# Mutating a minibinder against an acyl carrier protein

The target is the acyl carrier protein from Aurantimonadaceae.

Target sequence: MLTSAVDAASAEARAVVGPKVRAAIADILGVAKFEVTDGASLTNDLGADSLDLVEIAIELEGQFDVVLDDETVERAASVKDFVDAVMTCLARRAS

Starting binder: SARQERQERELRDVFRDELRALFPLRSSPEFQREAAEALGMEDPEEAAAVVAQRERRRLRREYDRQLARILQ

All structures and binding effects described here were predicted by a model, and none should be taken as an experimental result.

## 1. F15Y + R26M + R60S

The starting binder served as the first reference. In its first helix, F15 lay against target L51, V54 and E55, while R26 grazed E59, G62 and Q63. In its third helix, R60 formed salt bridges with target D49, D52 and E55 and rested on L51 and E55. The mutant came out far behind in the prediction, with no reliable binding mode. Removing a positive charge from that acidic cluster was a plausible cause, though the mutations could not be separated.

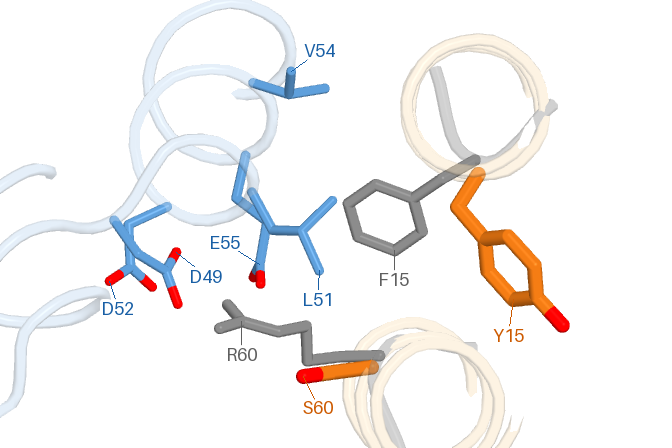
R60S and F15Y overlaid on the reference pose, with old side chains gray, new ones orange, and target D49, L51, D52, V54 and E55 blue. Each close-up shows one of several predicted models, with close polar atoms joined by dashes; the text goes by what most predictions agree on, which may be fewer bonds.

## 2. F23→L

Binder F23, further along helix 1, sat on target I58 and E59. With leucine there, the modelled interaction got stronger, and this mutant became the reference. L23 kept I58 and exchanged E59 for G62, although binder R20 lost a hydrogen bond to the target's L68 backbone and R60 eased off E55. Glycine leaves the target helix exposed, and a compact aliphatic side chain may have settled there better than a ring.

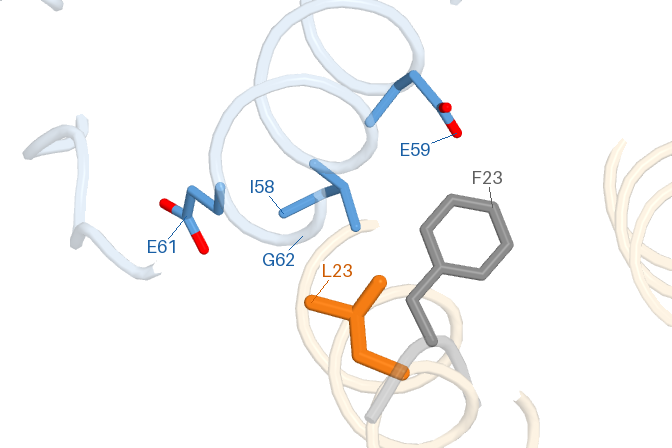
F23L beside target I58, E59, E61 and G62.

## 3. L19→F + L23→R + S27→R

In helix 1, L19 touched target E55 and I58, L23 covered I58 and G62, and S27 had no stable partner. This combination was predicted to weaken binding greatly, and the model could not place the binder with confidence. Both leucines around target I58 had been replaced, so added bulk and charge probably spoiled that hydrophobic patch.

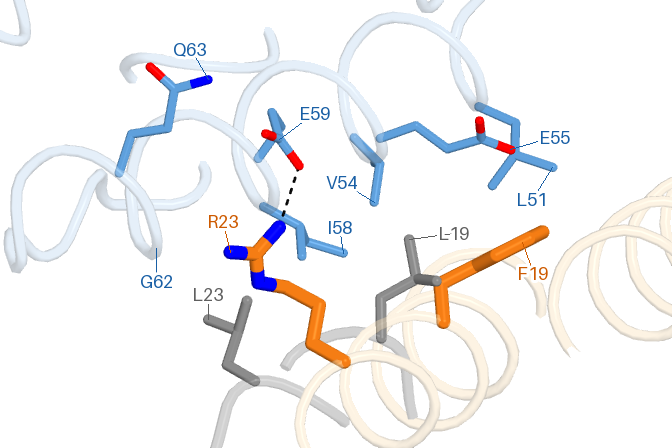
L23R and L19F near target L51, V54, E55, I58, E59 and G62.

## 4. R20→G

Binder R20 leaned on target I58 and paired with E61. Glycine was predicted to destabilize the complex severely. G20 scarcely reached I58, and L23 slipped off G62. Binder R16 shifted its contacts, giving up packing on D70 while gaining a salt bridge to E61 and a hydrogen bond to the L68 backbone. That evidently did not compensate, perhaps because glycine also removed packing surface and loosened the helix.

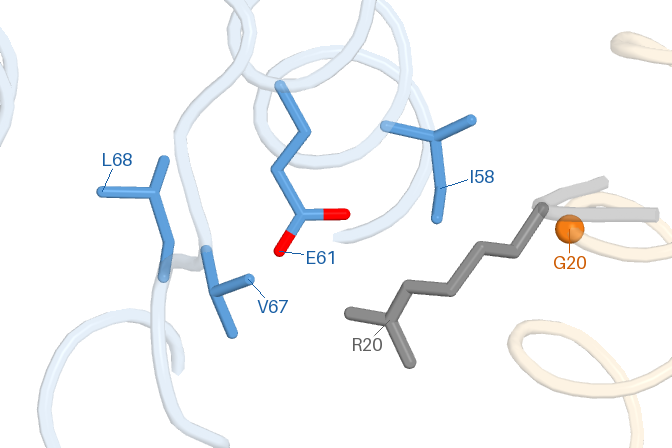
R20G with target I58, E61, V67 and L68.

## 5. F15→E + R16→F + R20→Y

Binder F15 covered target L51, V54 and E55. R16 ran across V54 and I58 to a salt bridge with D70, and R20 touched I58 and paired with E61. By the model, the mutant was much less likely to bind, and no trustworthy pose emerged. The likely trouble was that it removed favorable charges while pointing a carboxylate at a greasy patch bordered by acid.

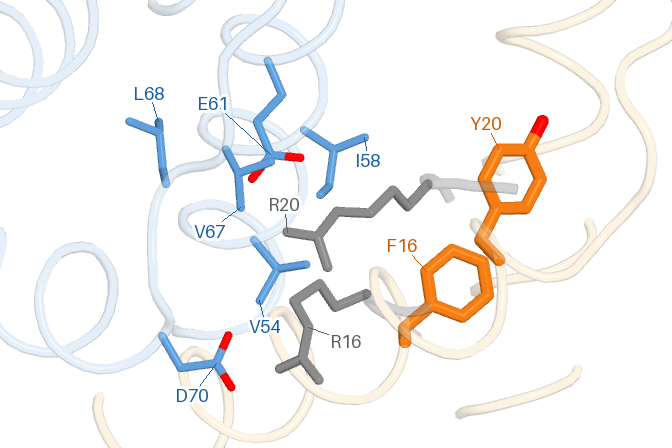
R16F and R20Y superposed on the reference pose, near target V54, I58, E61 and D70.

## 6. R60→S

This mutation changed only the helix 3 arginine that bridged target D49, D52 and E55 and lay against L51. The modelled interaction got far weaker, leaving no dependable docking. Serine is too short and uncharged to engage the cluster, which suggested that R60 was an anchor. Its loss alone could have accounted for mutant 1.

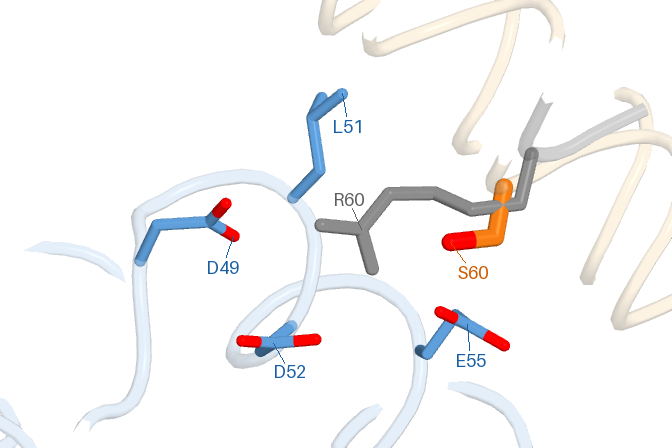
R60S overlaid on the reference pose, with target D49, L51, D52 and E55.

## 7. L19→F + Q53→F + R60→L

Binder L19 rested on target E55 and I58, Q53 in helix 3 brushed D27, and R60 held the acidic cluster. The mutant fell far behind in the prediction and had no convincing pose. Leucine at 60 might have preserved some contact with target L51, but it could not supply the charge. The effects of the phenylalanines remained unresolved.

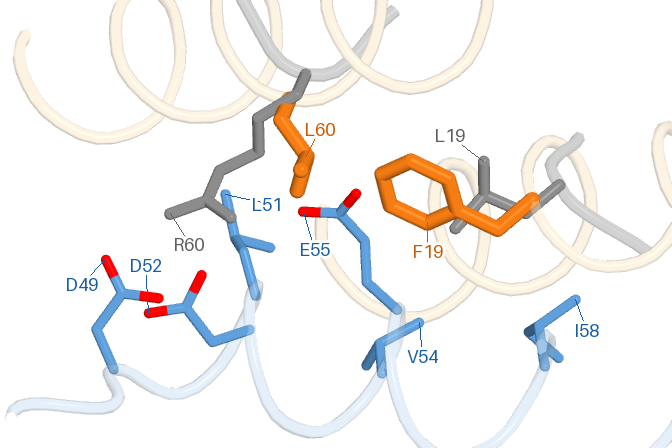
R60L and L19F placed on the reference pose, with target D49, L51, D52, V54, E55 and I58.

## 8. R26→Y + S27→R + A49→V

In the reference, binder R26 formed a salt bridge with target E59, whereas S27 and helix 3's A49 made no lasting contact. The mutant was predicted to strengthen binding and became the new reference. R27 hydrogen-bonded to the backbone of target E61 and G62 and lay against D65, forming a salt bridge with it. Y26 and V49 had no steady partners, and R60 regained its packing on E55. The new arginine contacts plausibly outweighed the lost E59 pair, although no mutation was tested alone.

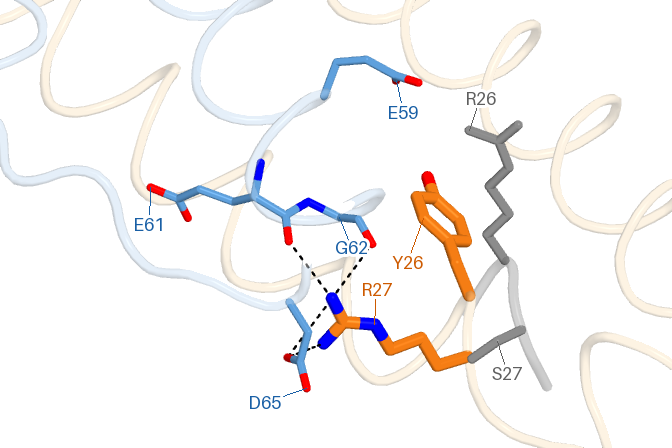
S27R and R26Y with target E59, E61, G62 and D65.

## 9. L23→R + R27→S + L67→I

Binder L23 now touched target I58, E61 and G62, R27 held D65 and the nearby backbone, and L67 in helix 3 met L51. These mutations were predicted to destabilize the complex markedly. R23 kept only G62 and S27 lost its hold on the target, while I67 stayed on L51 and binder R12 gained contact there. The damage therefore seemed to lie at the far end of helix 1.

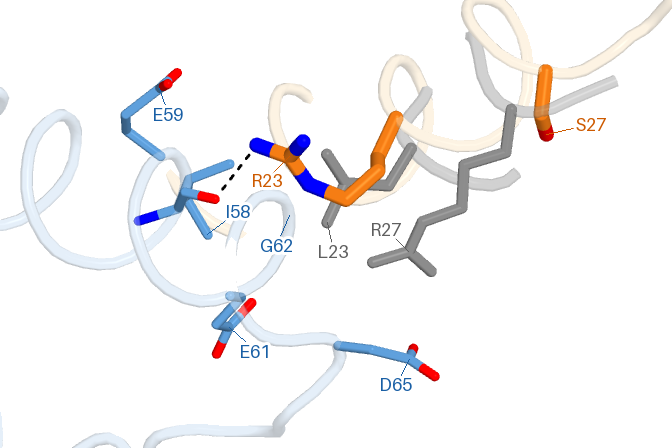
L23R and R27S beside target I58, E59, E61, G62 and D65.

## 10. F15→Y + R60→M + L67→H

Binder F15, R60 and L67 all converged on target L51, with F15 also touching V54 and E55, and R60 pairing with the surrounding acids. The model rated this mutant much less likely to bind and found no credible placement. Methionine has much of arginine's reach but no charge, a probable explanation. The more polar groups at 15 and 67 may have contributed.

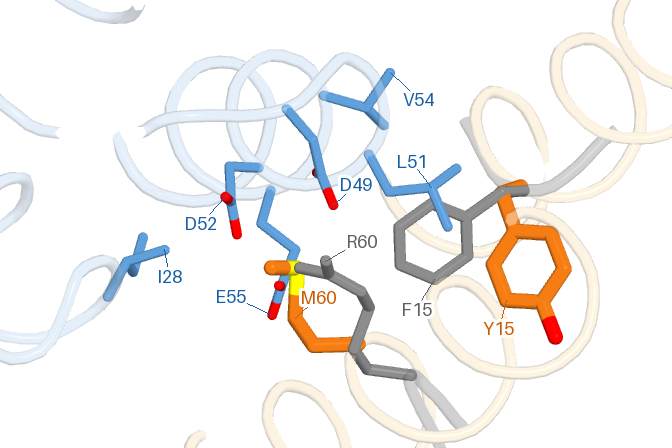
R60M and F15Y overlaid on the reference pose, near target D49, L51, D52, V54 and E55.

## 11. R12→S + L19→Q + D64→G

Binder R12 lay on target V54 and paired with E74, L19 touched E55 and I58, and D64 in helix 3 sat near the like-charged target D49. The modelled interaction got weaker. The binder adopted a different pose, with S12 just grazing G62, Q19 on I58 and G64 out of contact. Any relief of repulsion was apparently outweighed by losing a salt bridge and hydrophobic surface.

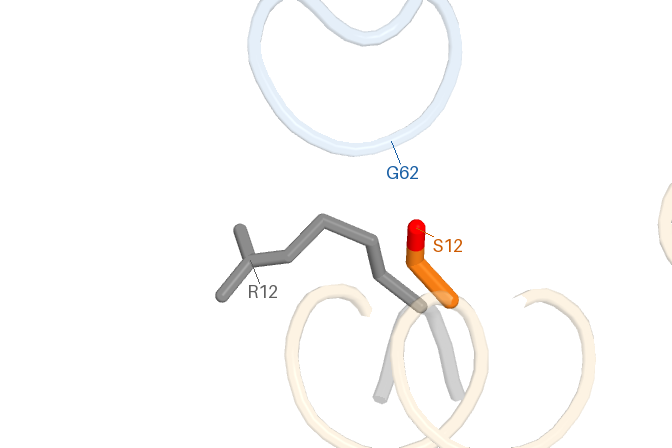
R12S near target G62, with the earlier binder superposed on the new pose.

## 12. Y26→R + R54→P + R65→E

None of these binder residues, Y26 in helix 1 or R54 and R65 in helix 3, touched the target consistently. The mutant came out ahead in the prediction and took over as the reference. R26 recovered its salt bridge with target E59, V49 came to rest on Q63, and binder D13 no longer sat near E74. P54 and E65 remained off the interface. The restored bridge was the simplest explanation, but proline can bend a helix, and an indirect effect could not be excluded.

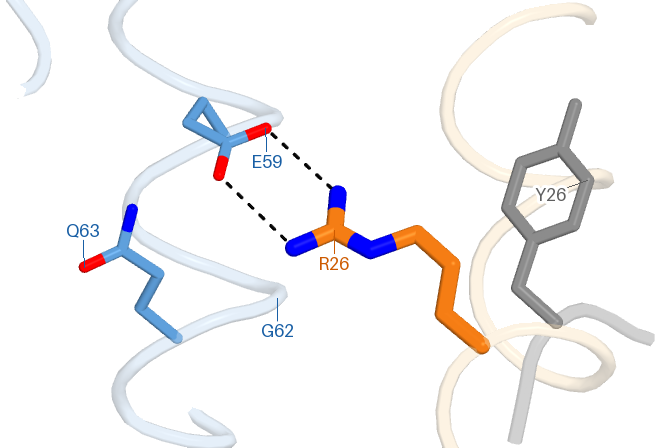
Y26R with target E59, G62 and Q63.

## 13. L19→I

Binder L19, on target E55 and I58, was exchanged for its isomer. This was predicted to weaken binding sharply. I19 kept those partners and added L51, as did binder Y63, but F15 lost its contacts with L51, V54 and E55. Branching closer to the backbone probably disturbed the packing that held the phenylalanine in place, suggesting that shape mattered here as well as hydrophobicity.

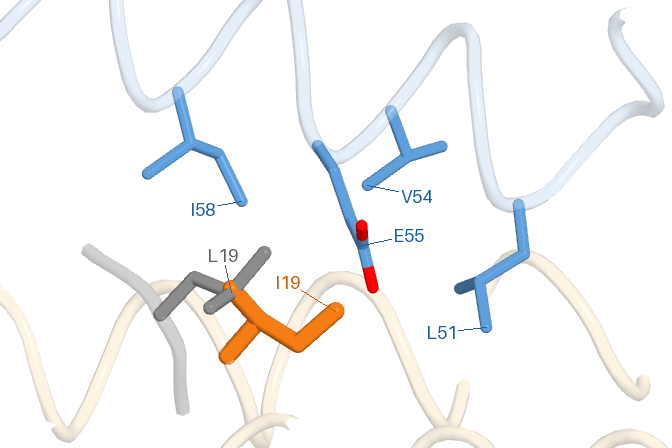
L19I among target L51, V54, E55 and I58.

## 14. R16→K + R26→N + R57→K

Binder R16 spanned target V54, I58 and D70, pairing with the last, while R26 paired with E59 and helix 3's R57 with D27. The prediction put the mutant well behind the reference. K16 retained V54 and the D70 bridge but lost I58, and neither N26 nor K57 held a partner. Binder R56 also lost its D27 bridge and E55 packing, and L23 left E61. Lysine preserved the charge but perhaps lacked the reach and broad hydrogen-bonding face of arginine.

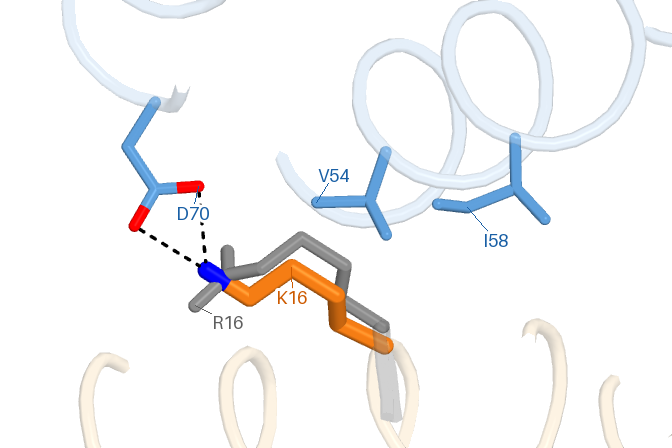
R16K with target V54, I58 and D70.

## 15. R16→H + V49→T + R60→E

Binder R16 lay across target V54 and I58 and bridged to D70, V49 touched Q63, and R60 engaged D49, D52 and E55. The mutant was far less likely to bind, by the model, with no well-defined complex. Glutamate at 60 would have faced a cluster of like charges, and the shorter, mostly neutral histidine was unlikely to replace R16.

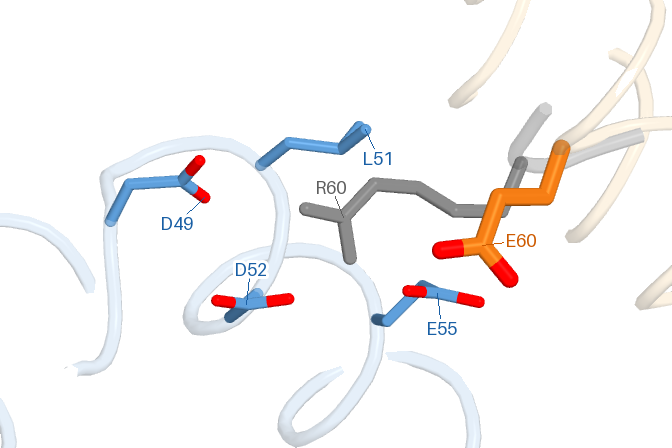
R60E with target D49, L51, D52 and E55.

## 16. F15→H + L23→Y + R60→M

Binder F15 sat over target L51, V54 and E55, L23 over I58, E61 and G62, and R60 in the acidic cluster. The modelled interaction became much weaker, and the binder's position was uncertain. Losing R60 was probably sufficient, so little could be concluded about either new ring.

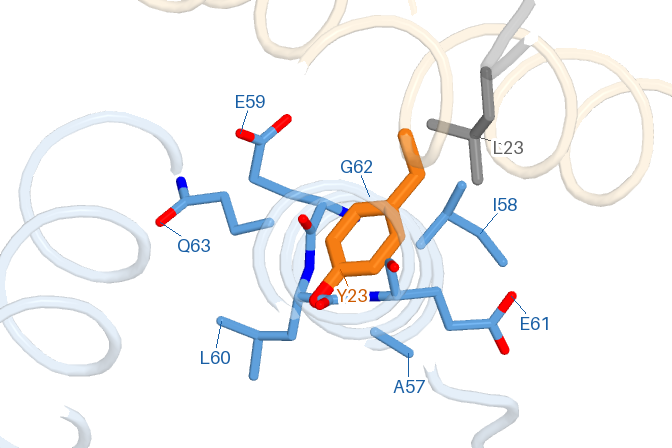
L23Y laid on the reference pose, with target I58, E59, E61, G62 and Q63.

## 17. L23→F + V49→K + Q53→L

Binder L23 contacted target I58, E61 and G62, V49 rested on Q63, and Q53 skimmed D27. A large destabilization of the complex was predicted. F23 traded E61 for E59, K49 only brushed D27, E59 and Q63, and L53 found no partner. Both R56 and R57 of the binder lost their bridges to D27, and R56 its packing on E55. The result agreed with the earlier preference for leucine at 23, though the helix 3 mutations may also have disturbed those arginines.

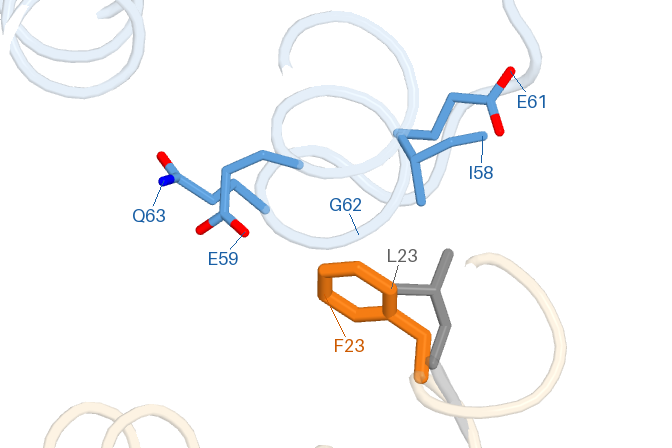
L23F beside target I58, E59, E61, G62 and Q63.

## 18. L19→Y + R27→H + V49→R

Binder L19 lay on target E55 and I58, R27 held D65 and the E61 backbone, and V49 met Q63. The mutant came out far behind in the prediction. Y19 added L51 and a hydrogen bond to E55, but, as with isoleucine, F15 lost its contacts and binder Y63 met L51. H27 touched only G62, and R49 hardly reached D27. The new hydrogen bond seemed poor compensation for displacing F15 and losing the D65 bridge.

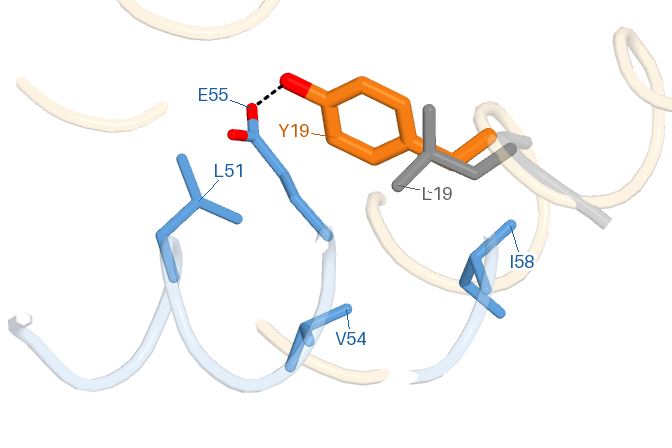
L19Y among target L51, V54, E55 and I58.

## The resulting design

Mutant 12 was the best overall, carrying F23→L + S27→R + A49→V + R54→P + R65→E relative to the start. It came out far ahead of the starting binder in the prediction, with a confidently modelled interface.

Final binder: SARQERQERELRDVFRDELRALLPLRRSPEFQREAAEALGMEDPEEAAVVVAQPERRRLRREYDEQLARILQ

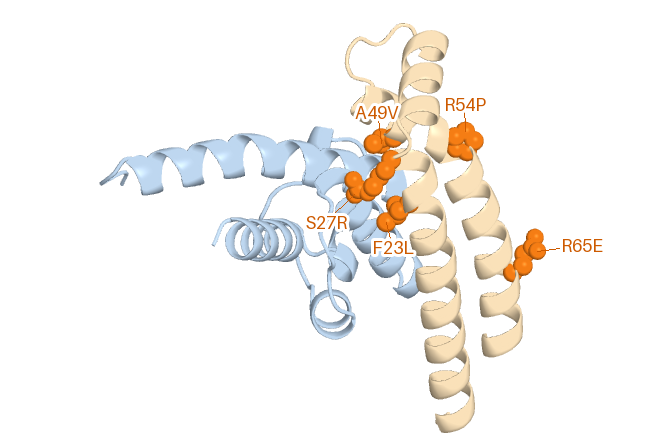
The final complex, with the target pale blue, the binder pale orange, and side chains that differ from the start as orange spheres.

## What this target wants

The predictions favored a hydrophobic strip surrounded by arginines. Binder F15, L19 and L23 covered the target helix from L51 through V54 and I58 to G62. Leucine was preferred over isoleucine at 19 and over phenylalanine at 23. The case for F15 was less direct, since it was never mutated alone.

Among the charges, the predictions most clearly favored R60 against target D49, D52 and E55, and R20 against E61. Combined mutants also supported binder R16 against target D70, R26 against E59, R27 against D65, and R56 and R57 near D27.

By the model, the things to avoid were neutral or acidic residues at 60, glycine at 20, bulky or charged replacements for the leucines, and new contacts gained by displacing F15.